# Fitting a minibinder to a HicB family antitoxin

The surface to be covered on this bacterial HicB family antitoxin is made of beta strands, their adjoining loops and neighboring helices. It is rich in acidic side chains, with polar and hydrophobic residues among them.

Target sequence: MMEHKGYLAHTEFDDEGNVFHGEVVNVRDVITFQGKTVEELRRAFQDSVEDYLTFCADRGEEPERPFAGRFTVRLSPEQHRRVVLAAEKAGKGIEKWMTKVVTQAAGSGTEGKSRKLSSQPLQPMRQTARRSS

The starting binder is a helical miniprotein of 91 residues: MLEEVLELVEDLEELAEEEMKSRLMRKSALAILDRFEREAEEKAEKGELGPKEAVKIVDRLSKIMKRNFQKVVPEVAELFEELFEEFKREN

Predicted complex (target, then binder):
Amino acid sequence: MMEHKGYLAHTEFDDEGNVFHGEVVNVRDVITFQGKTVEELRRAFQDSVEDYLTFCADRGEEPERPFAGRFTVRLSPEQHRRVVLAAEKAGKGIEKWMTKVVTQAAGSGTEGKSRKLSSQPLQPMRQTARRSS
Amino acid sequence: MLEEVLELVEDLEELAEEEMKSRLMRKSALAILDRFEREAEEKAEKGELGPKEAVKIVDRLSKIMKRNFQKVVPEVAELFEELFEEFKREN
């Protein structure tokens, strides 16, 4: 990924526009850019980040730091219901429950340090017996 | 002055929706315009959006739009520029 001042960009080919399209992925604000070549795209990325920083400075606001720890997801009604119920069963507020689950899925889950052994005893190791799925 | 800036933003949004064929480019243009609209509204709330300040922030928007779109959709960027020049000339 391209990086500038800590901001990371995801890029893709925009087939309708026949250009490369990019957006900054590690902040909540919307910062996008386009280019016809790799060199144009990289310059556009840097300029877009600088424009964002200038915009914040002109308003007397601190720019959002890269990896601010916030993002939005969209769920179907059924998915939303299941998430709420799972958090209630765990005895957690939905934000804390989501943080735990998402962090585990990203590869540093609760068993990150403890994924080693599960195993106790009689059965070799099994995965979680927990209700997965 | 805020009213004139918001009319410009609305015209630019309509132009983007009508002339930009790429959904990703339209999304980019609308996001830039939303951020600019927010800036204008906040300056107006503080009593800081007189004609000179409005022309300054519109000029900055013009540069941002040109940087983003002039090379990839020059025909649409030209239409944007016509609206910017009309605003500056009238204010």

None of these binders has been made or assayed, so all structures and outcomes are computed. Each mutant is compared with the baseline, the best design so far, and every edit is to the binder.

## S28T/K71H

What happens with threonine at position 28 in helix 2 and histidine at 71 in helix 3?

Result: Predicted binding stays about level. Neither design has a reliable placement on the target, so there are no contacts to compare. The start remains the baseline.

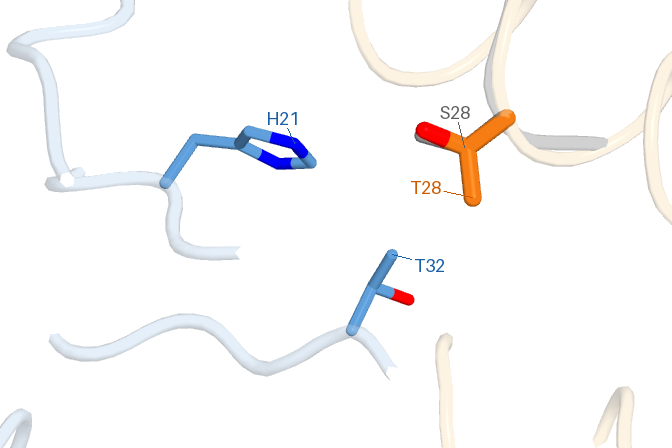
S28T near target H21 and T32, with the old side chain gray, the new one orange and target residues blue. Dashes in these pictures mark polar contacts in a single prediction; the discussion ignores those that don't recur across predictions.

## L24D/R35V

What if helix 2 trades a leucine for aspartate and an arginine for valine?

Result: The calculation disfavors the pair, and it is dropped. The extra net negative charge may suit an acidic target poorly, but with no dependable pose, contacts cannot confirm this.

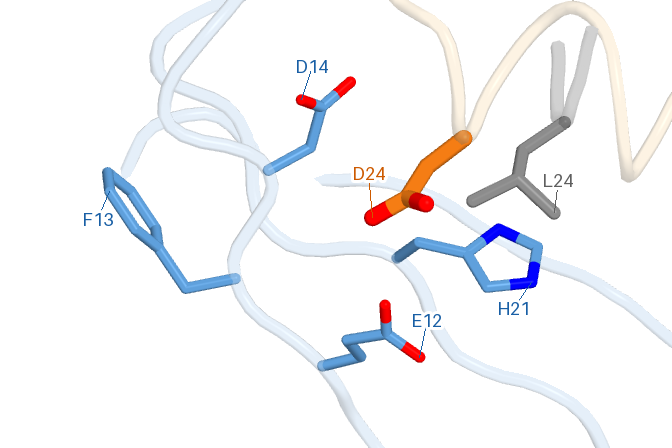
L24D beside target E12, F13, D14 and H21.

## K46R/N68Q

How much can two conservative edits change?

Result: Together they are predicted to boost binding greatly, and both enter the baseline. The binder now takes a defined pose. Its Q68 hydrogen bonds to the backbone and side chain of target T32 and to target Q34, against which it also packs. Binder R46 makes no lasting contact, which points toward Q68, though this mutant cannot separate the two.

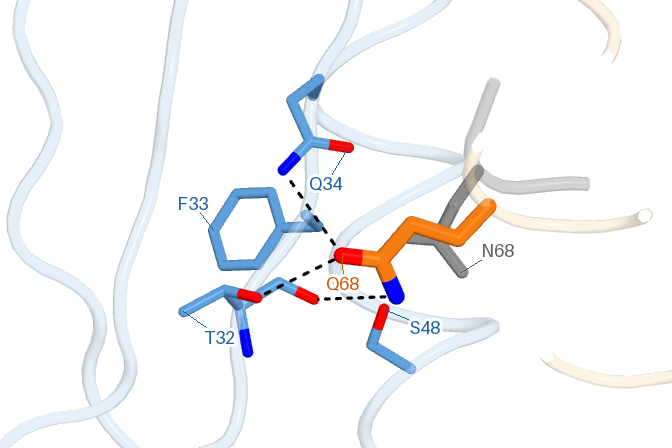
N68Q among target T32, F33, Q34 and S48.

## L24F/E42Q

How does the binder fare with an aromatic ring at 24 and a neutral amide at 42?

Result: The calculation shows no real preference, so the baseline stands. Phenylalanine lies against target E12, D14 and H21, as leucine does. At binder position 42, a salt bridge to target R59 becomes a hydrogen bond, while a repulsion from target E61 disappears, perhaps an even trade.

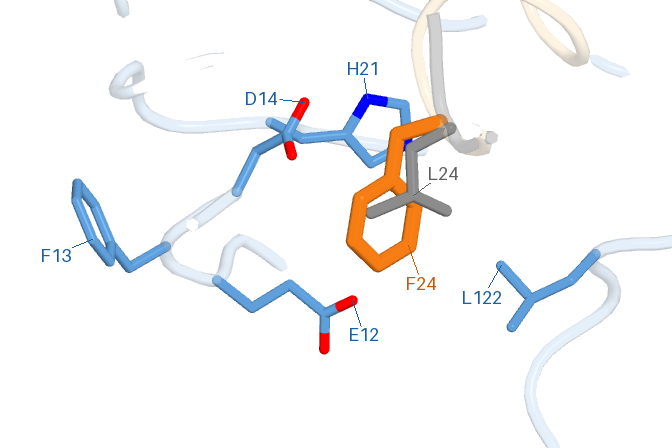
L24F with target E12, F13, D14 and H21.

## L24F

What does the phenylalanine do alone?

Result: Again, predicted binding hardly moves. The ring covers the same target residues as leucine. Elsewhere, binder R23 gains a salt bridge to target E16, and binder Q68 stops packing against target Q34. The extra bulk seems tolerated but unrewarded, and L24 stays.

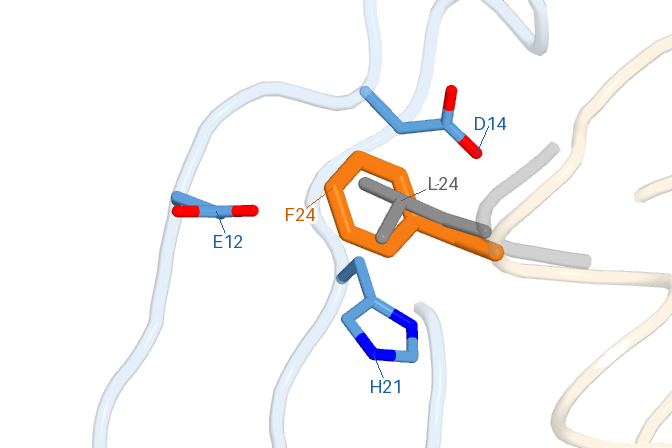
L24F next to target E12, D14 and H21.

## M25E

What follows when methionine in helix 2 gives way to glutamate?

Result: This edit is predicted to diminish binding sharply. Binder M25 rests on target G17 and V19, whereas the mutant finds no reliable pose. A carboxylate is probably costly to bury on this small nonpolar patch, so methionine is retained.

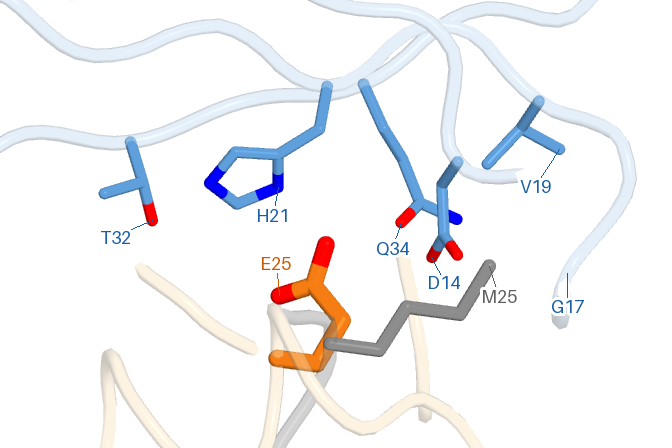
M25E near target D14, G17, V19 and H21.

## L61Y

Does it matter whether position 61 in helix 3 holds leucine or tyrosine?

Result: Tyrosine is favored by the calculation and joins the baseline. Leucine has no consistent target contact, while the longer tyrosine just grazes target F55. Packing against F55 passes from binder F36 to R38, and packing against target R59 from binder E39 to E42. Binder E39 also ends up near the like-charged target D58. The benefit may lie in this rearrangement, since the direct contact is so light.

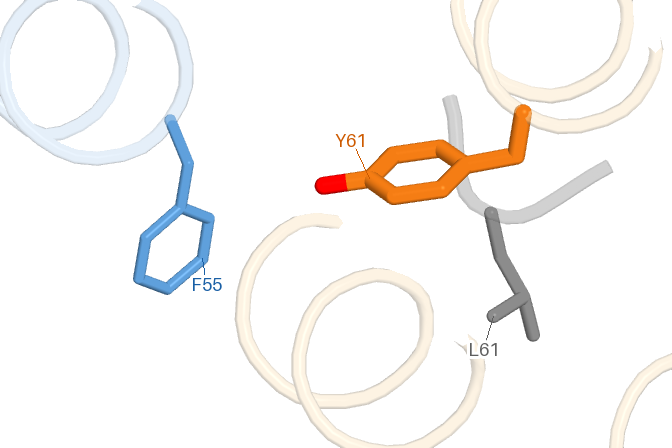
L61Y and target F55.

## S28L/R67K

What about leucine for serine at 28, with lysine for arginine at 67?

Result: The calculation strongly disfavors this mutant, and neither edit is kept. In the baseline, S28 hydrogen bonds to target T32 and Q34, while binder R67 lies against target D47 and forms salt bridges with D47 and D51. The mutant has no settled placement. Leucine lacks serine's hydroxyl, and lysine spans two carboxylates less readily than arginine, so either edit could be responsible.

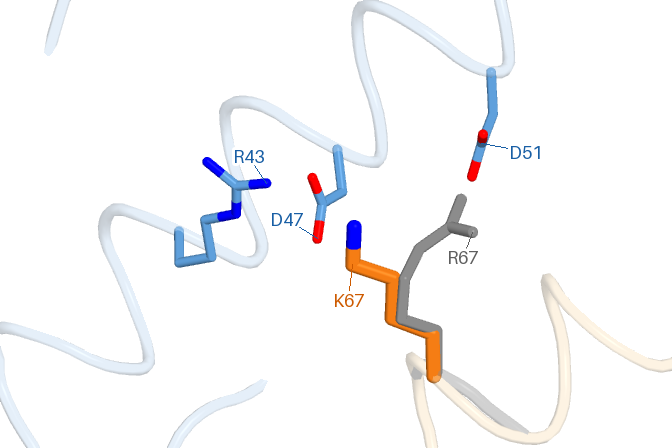
R67K alongside target R43, D47 and D51.

## L24N/R67Y

Suppose position 24 becomes asparagine and 67 becomes tyrosine: what then?

Result: Binding is predicted to diminish greatly, leaving the baseline as it is. Binder N24 keeps leucine's contact with target H21 and hydrogen bonds to target E12, but no longer packs against target D14. Binder Y67 meets target F55 in place of the salt bridges to target D47 and D51. The binder shifts, and its M25 leaves target G17 and V19. The loss cannot be assigned to one edit.

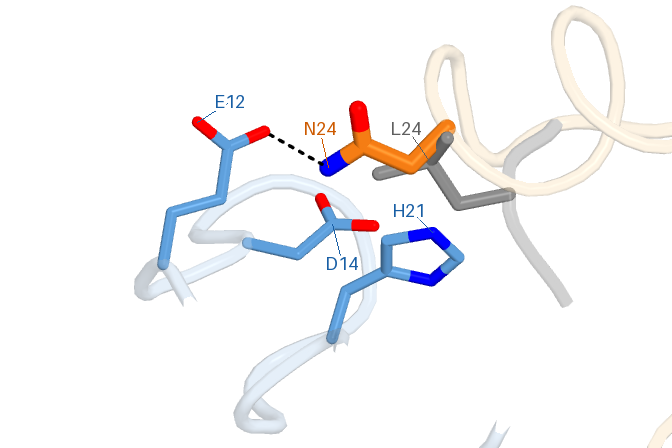
L24N beside target E12, D14 and H21.

## S22M

How does the loop before helix 2 respond to methionine in place of serine?

Result: The edit is heavily disfavored by the calculation and is discarded. Binder S22 hydrogen bonds to target D14 and sits against target E16. With methionine, no dependable pose remains, plausibly because the side chain is too large and cannot donate that bond.

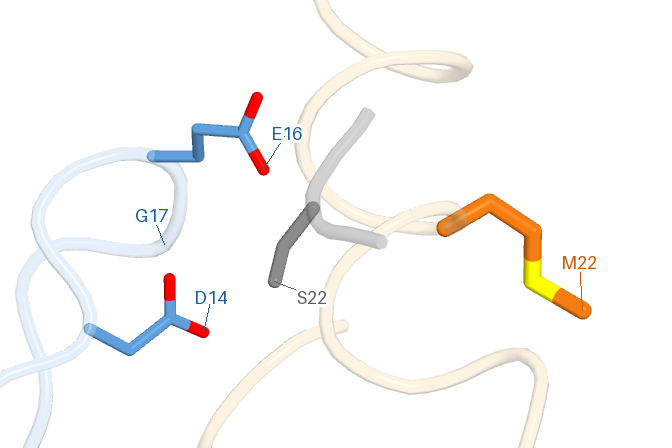
S22M near target D14, E16 and G17.

## Q68N

What happens when position 68 returns to asparagine, one methylene shorter?

Result: The reversal is predicted to diminish binding steeply, so Q68 stays. Glutamine hydrogen bonds to and packs against target Q34, whereas asparagine engages target T32 instead. The pose moves, and among the contacts lost is the salt bridge from binder K27 to target E23. This isolates position 68 and suggests that glutamine's reach holds the binder in register.

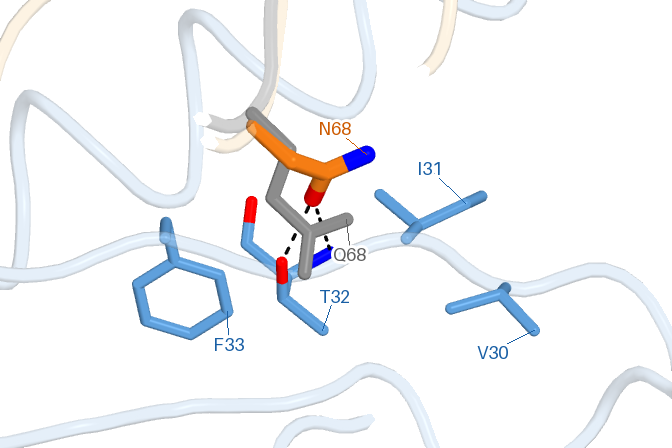
Q68N with target V30, I31, T32 and F33.

## E39L

What comes of replacing a glutamate in helix 2 with leucine?

Result: A large boost in binding is predicted, and L39 is carried forward. Glutamate touches target F55 but holds its charge close to target D58. Leucine packs against both, so it likely removes a repulsion while giving the aromatic ring a nonpolar partner.

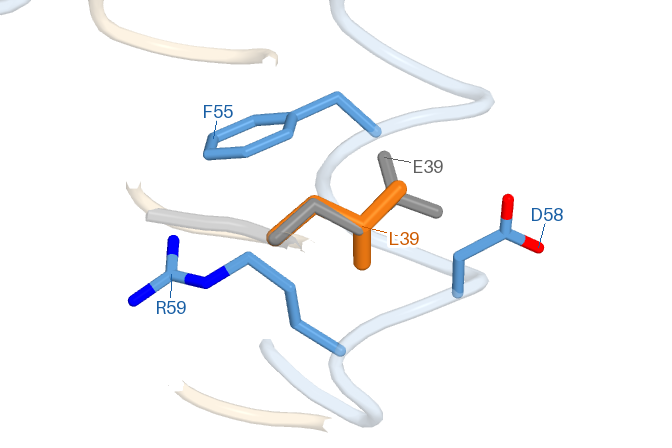
E39L beside target F55, D58 and R59.

## R35E

And if the charge at position 35, one helical turn away, is reversed?

Result: The calculation disfavors this by a wide margin, and arginine remains. Binder R35 hydrogen bonds to the backbone of target V30 and lies against target F55. Glutamate does neither and approaches target D29, which probably repels it. Binder R38 also loses its contact with F55.

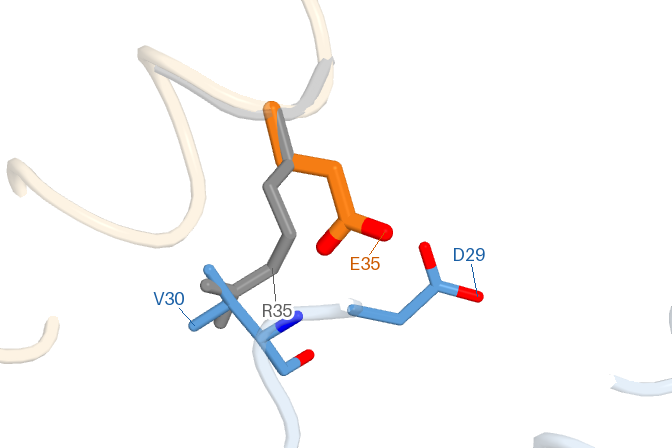
R35E near target D29 and V30.

## K71P

What does a proline do at position 71 of helix 3?

Result: Predicted binding is essentially unchanged, and the baseline keeps lysine. A backbone hydrogen bond between binder K71 and target K36 gives way to a glancing contact. Binder Q68 gains a bond to the backbone of target T32, which may compensate.

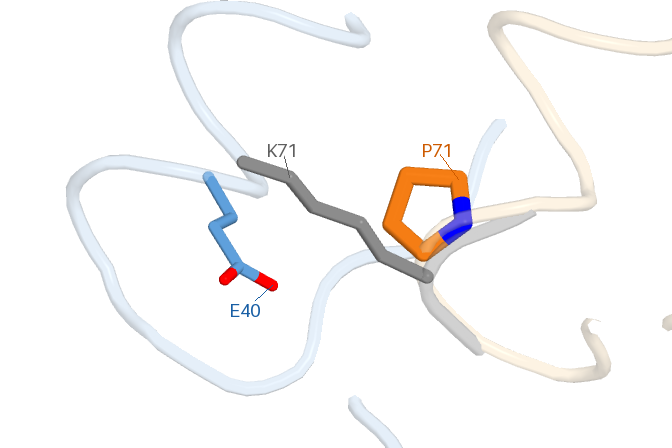
K71P with target E40.

## K21H

How does histidine compare with lysine at loop position 21?

Result: The calculation rates them about equally, so lysine stays. Each only brushes target E16, suggesting a position at the margin of the interface.

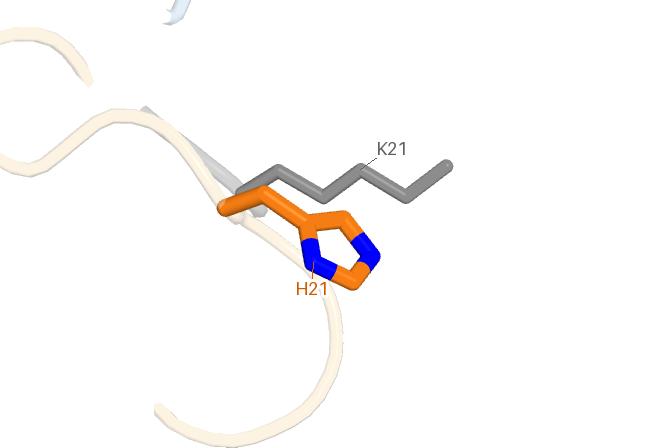
K21H, with no target residue near enough to draw.

## I64M

What if a branched isoleucine in helix 3 becomes a flexible methionine?

Result: The swap is predicted to diminish binding and is not adopted. Both side chains pack against target D51, so the contacts leave the difference unexplained.

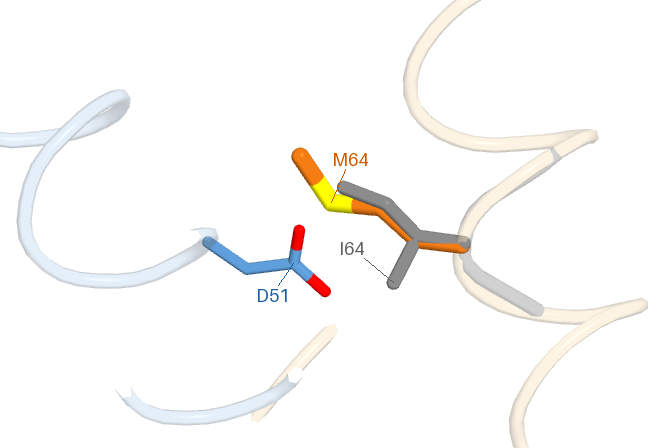
I64M next to target D51.

## L24V

Where does valine, hydrophobic but smaller, stand at position 24?

Result: It is strongly disfavored by the calculation, and leucine is retained. Leucine spans target D14 and H21, while valine meets only H21, and the binder takes a different pose. Since phenylalanine is tolerated, the position appears to need reach as well as hydrophobicity.

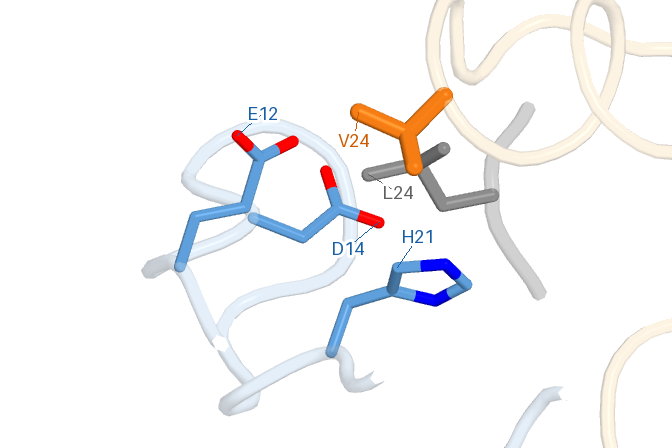
L24V among target E12, D14 and H21.

## R46K

What happens when position 46 returns to lysine?

Result: The prediction is about the same, and R46 stays. Arginine skims target D58 and R59, and lysine only R59. Taken with Q68N, this supports glutamine as the main source of the gain from K46R/N68Q.

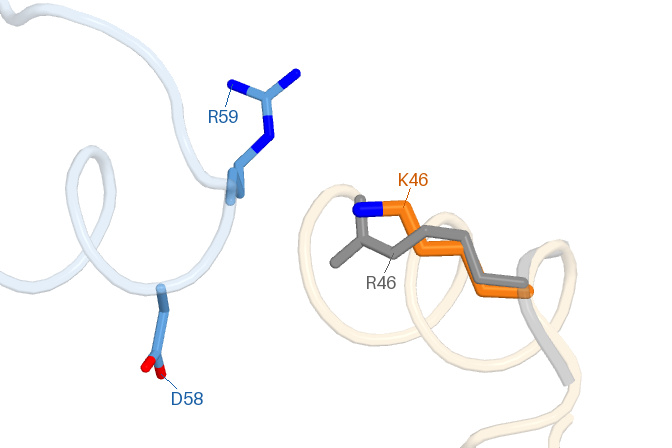
R46K near target D58 and R59.

## What does this target want from a binder?

The best design overall carries E39L/K46R/L61Y/N68Q. It has a confidently modelled interface and is predicted to bind far better than the start.

Final sequence: MLEEVLELVEDLEELAEEEMKSRLMRKSALAILDRFERLAEEKAERGELGPKEAVKIVDRYSKIMKRQFQKVVPEVAELFEELFEEFKREN

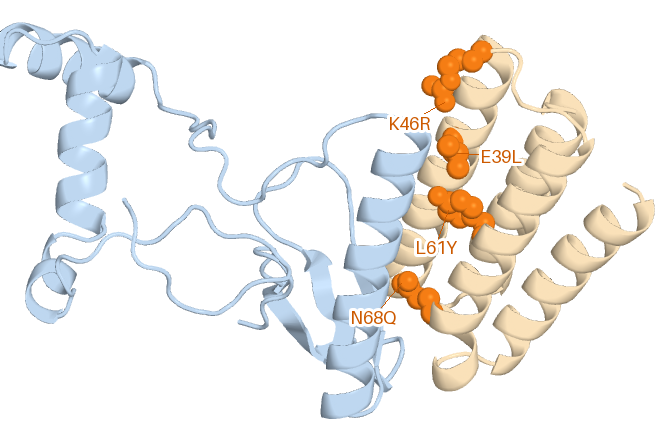
The whole final complex, with the target pale blue, the binder pale orange and side chains that differ from the start as orange spheres.

Over the target's strands and loops, the predictions favor side chains of matched length. Binder position 68 needs glutamine to reach target Q34, and 22 suits a serine that bonds to target D14. Leucine or phenylalanine at 24 covers target D14 and H21, and methionine at 25 covers target G17 and V19.

Around target F55, they favor binder arginine at 35, leucine at 39 and tyrosine at 61, with isoleucine at 64 against target D51. Binder S28, bonded to target T32 and Q34, and binder R67, paired with target D47 and D51, also look worth preserving, although the evidence comes only from double edits. Binder positions 21, 42, 46 and 71 tolerate the replacements tried.

The predictions argue against acidic side chains at binder positions 25, 35 and 39, shorter ones at 24 and 68, and methionine at 22 or 64.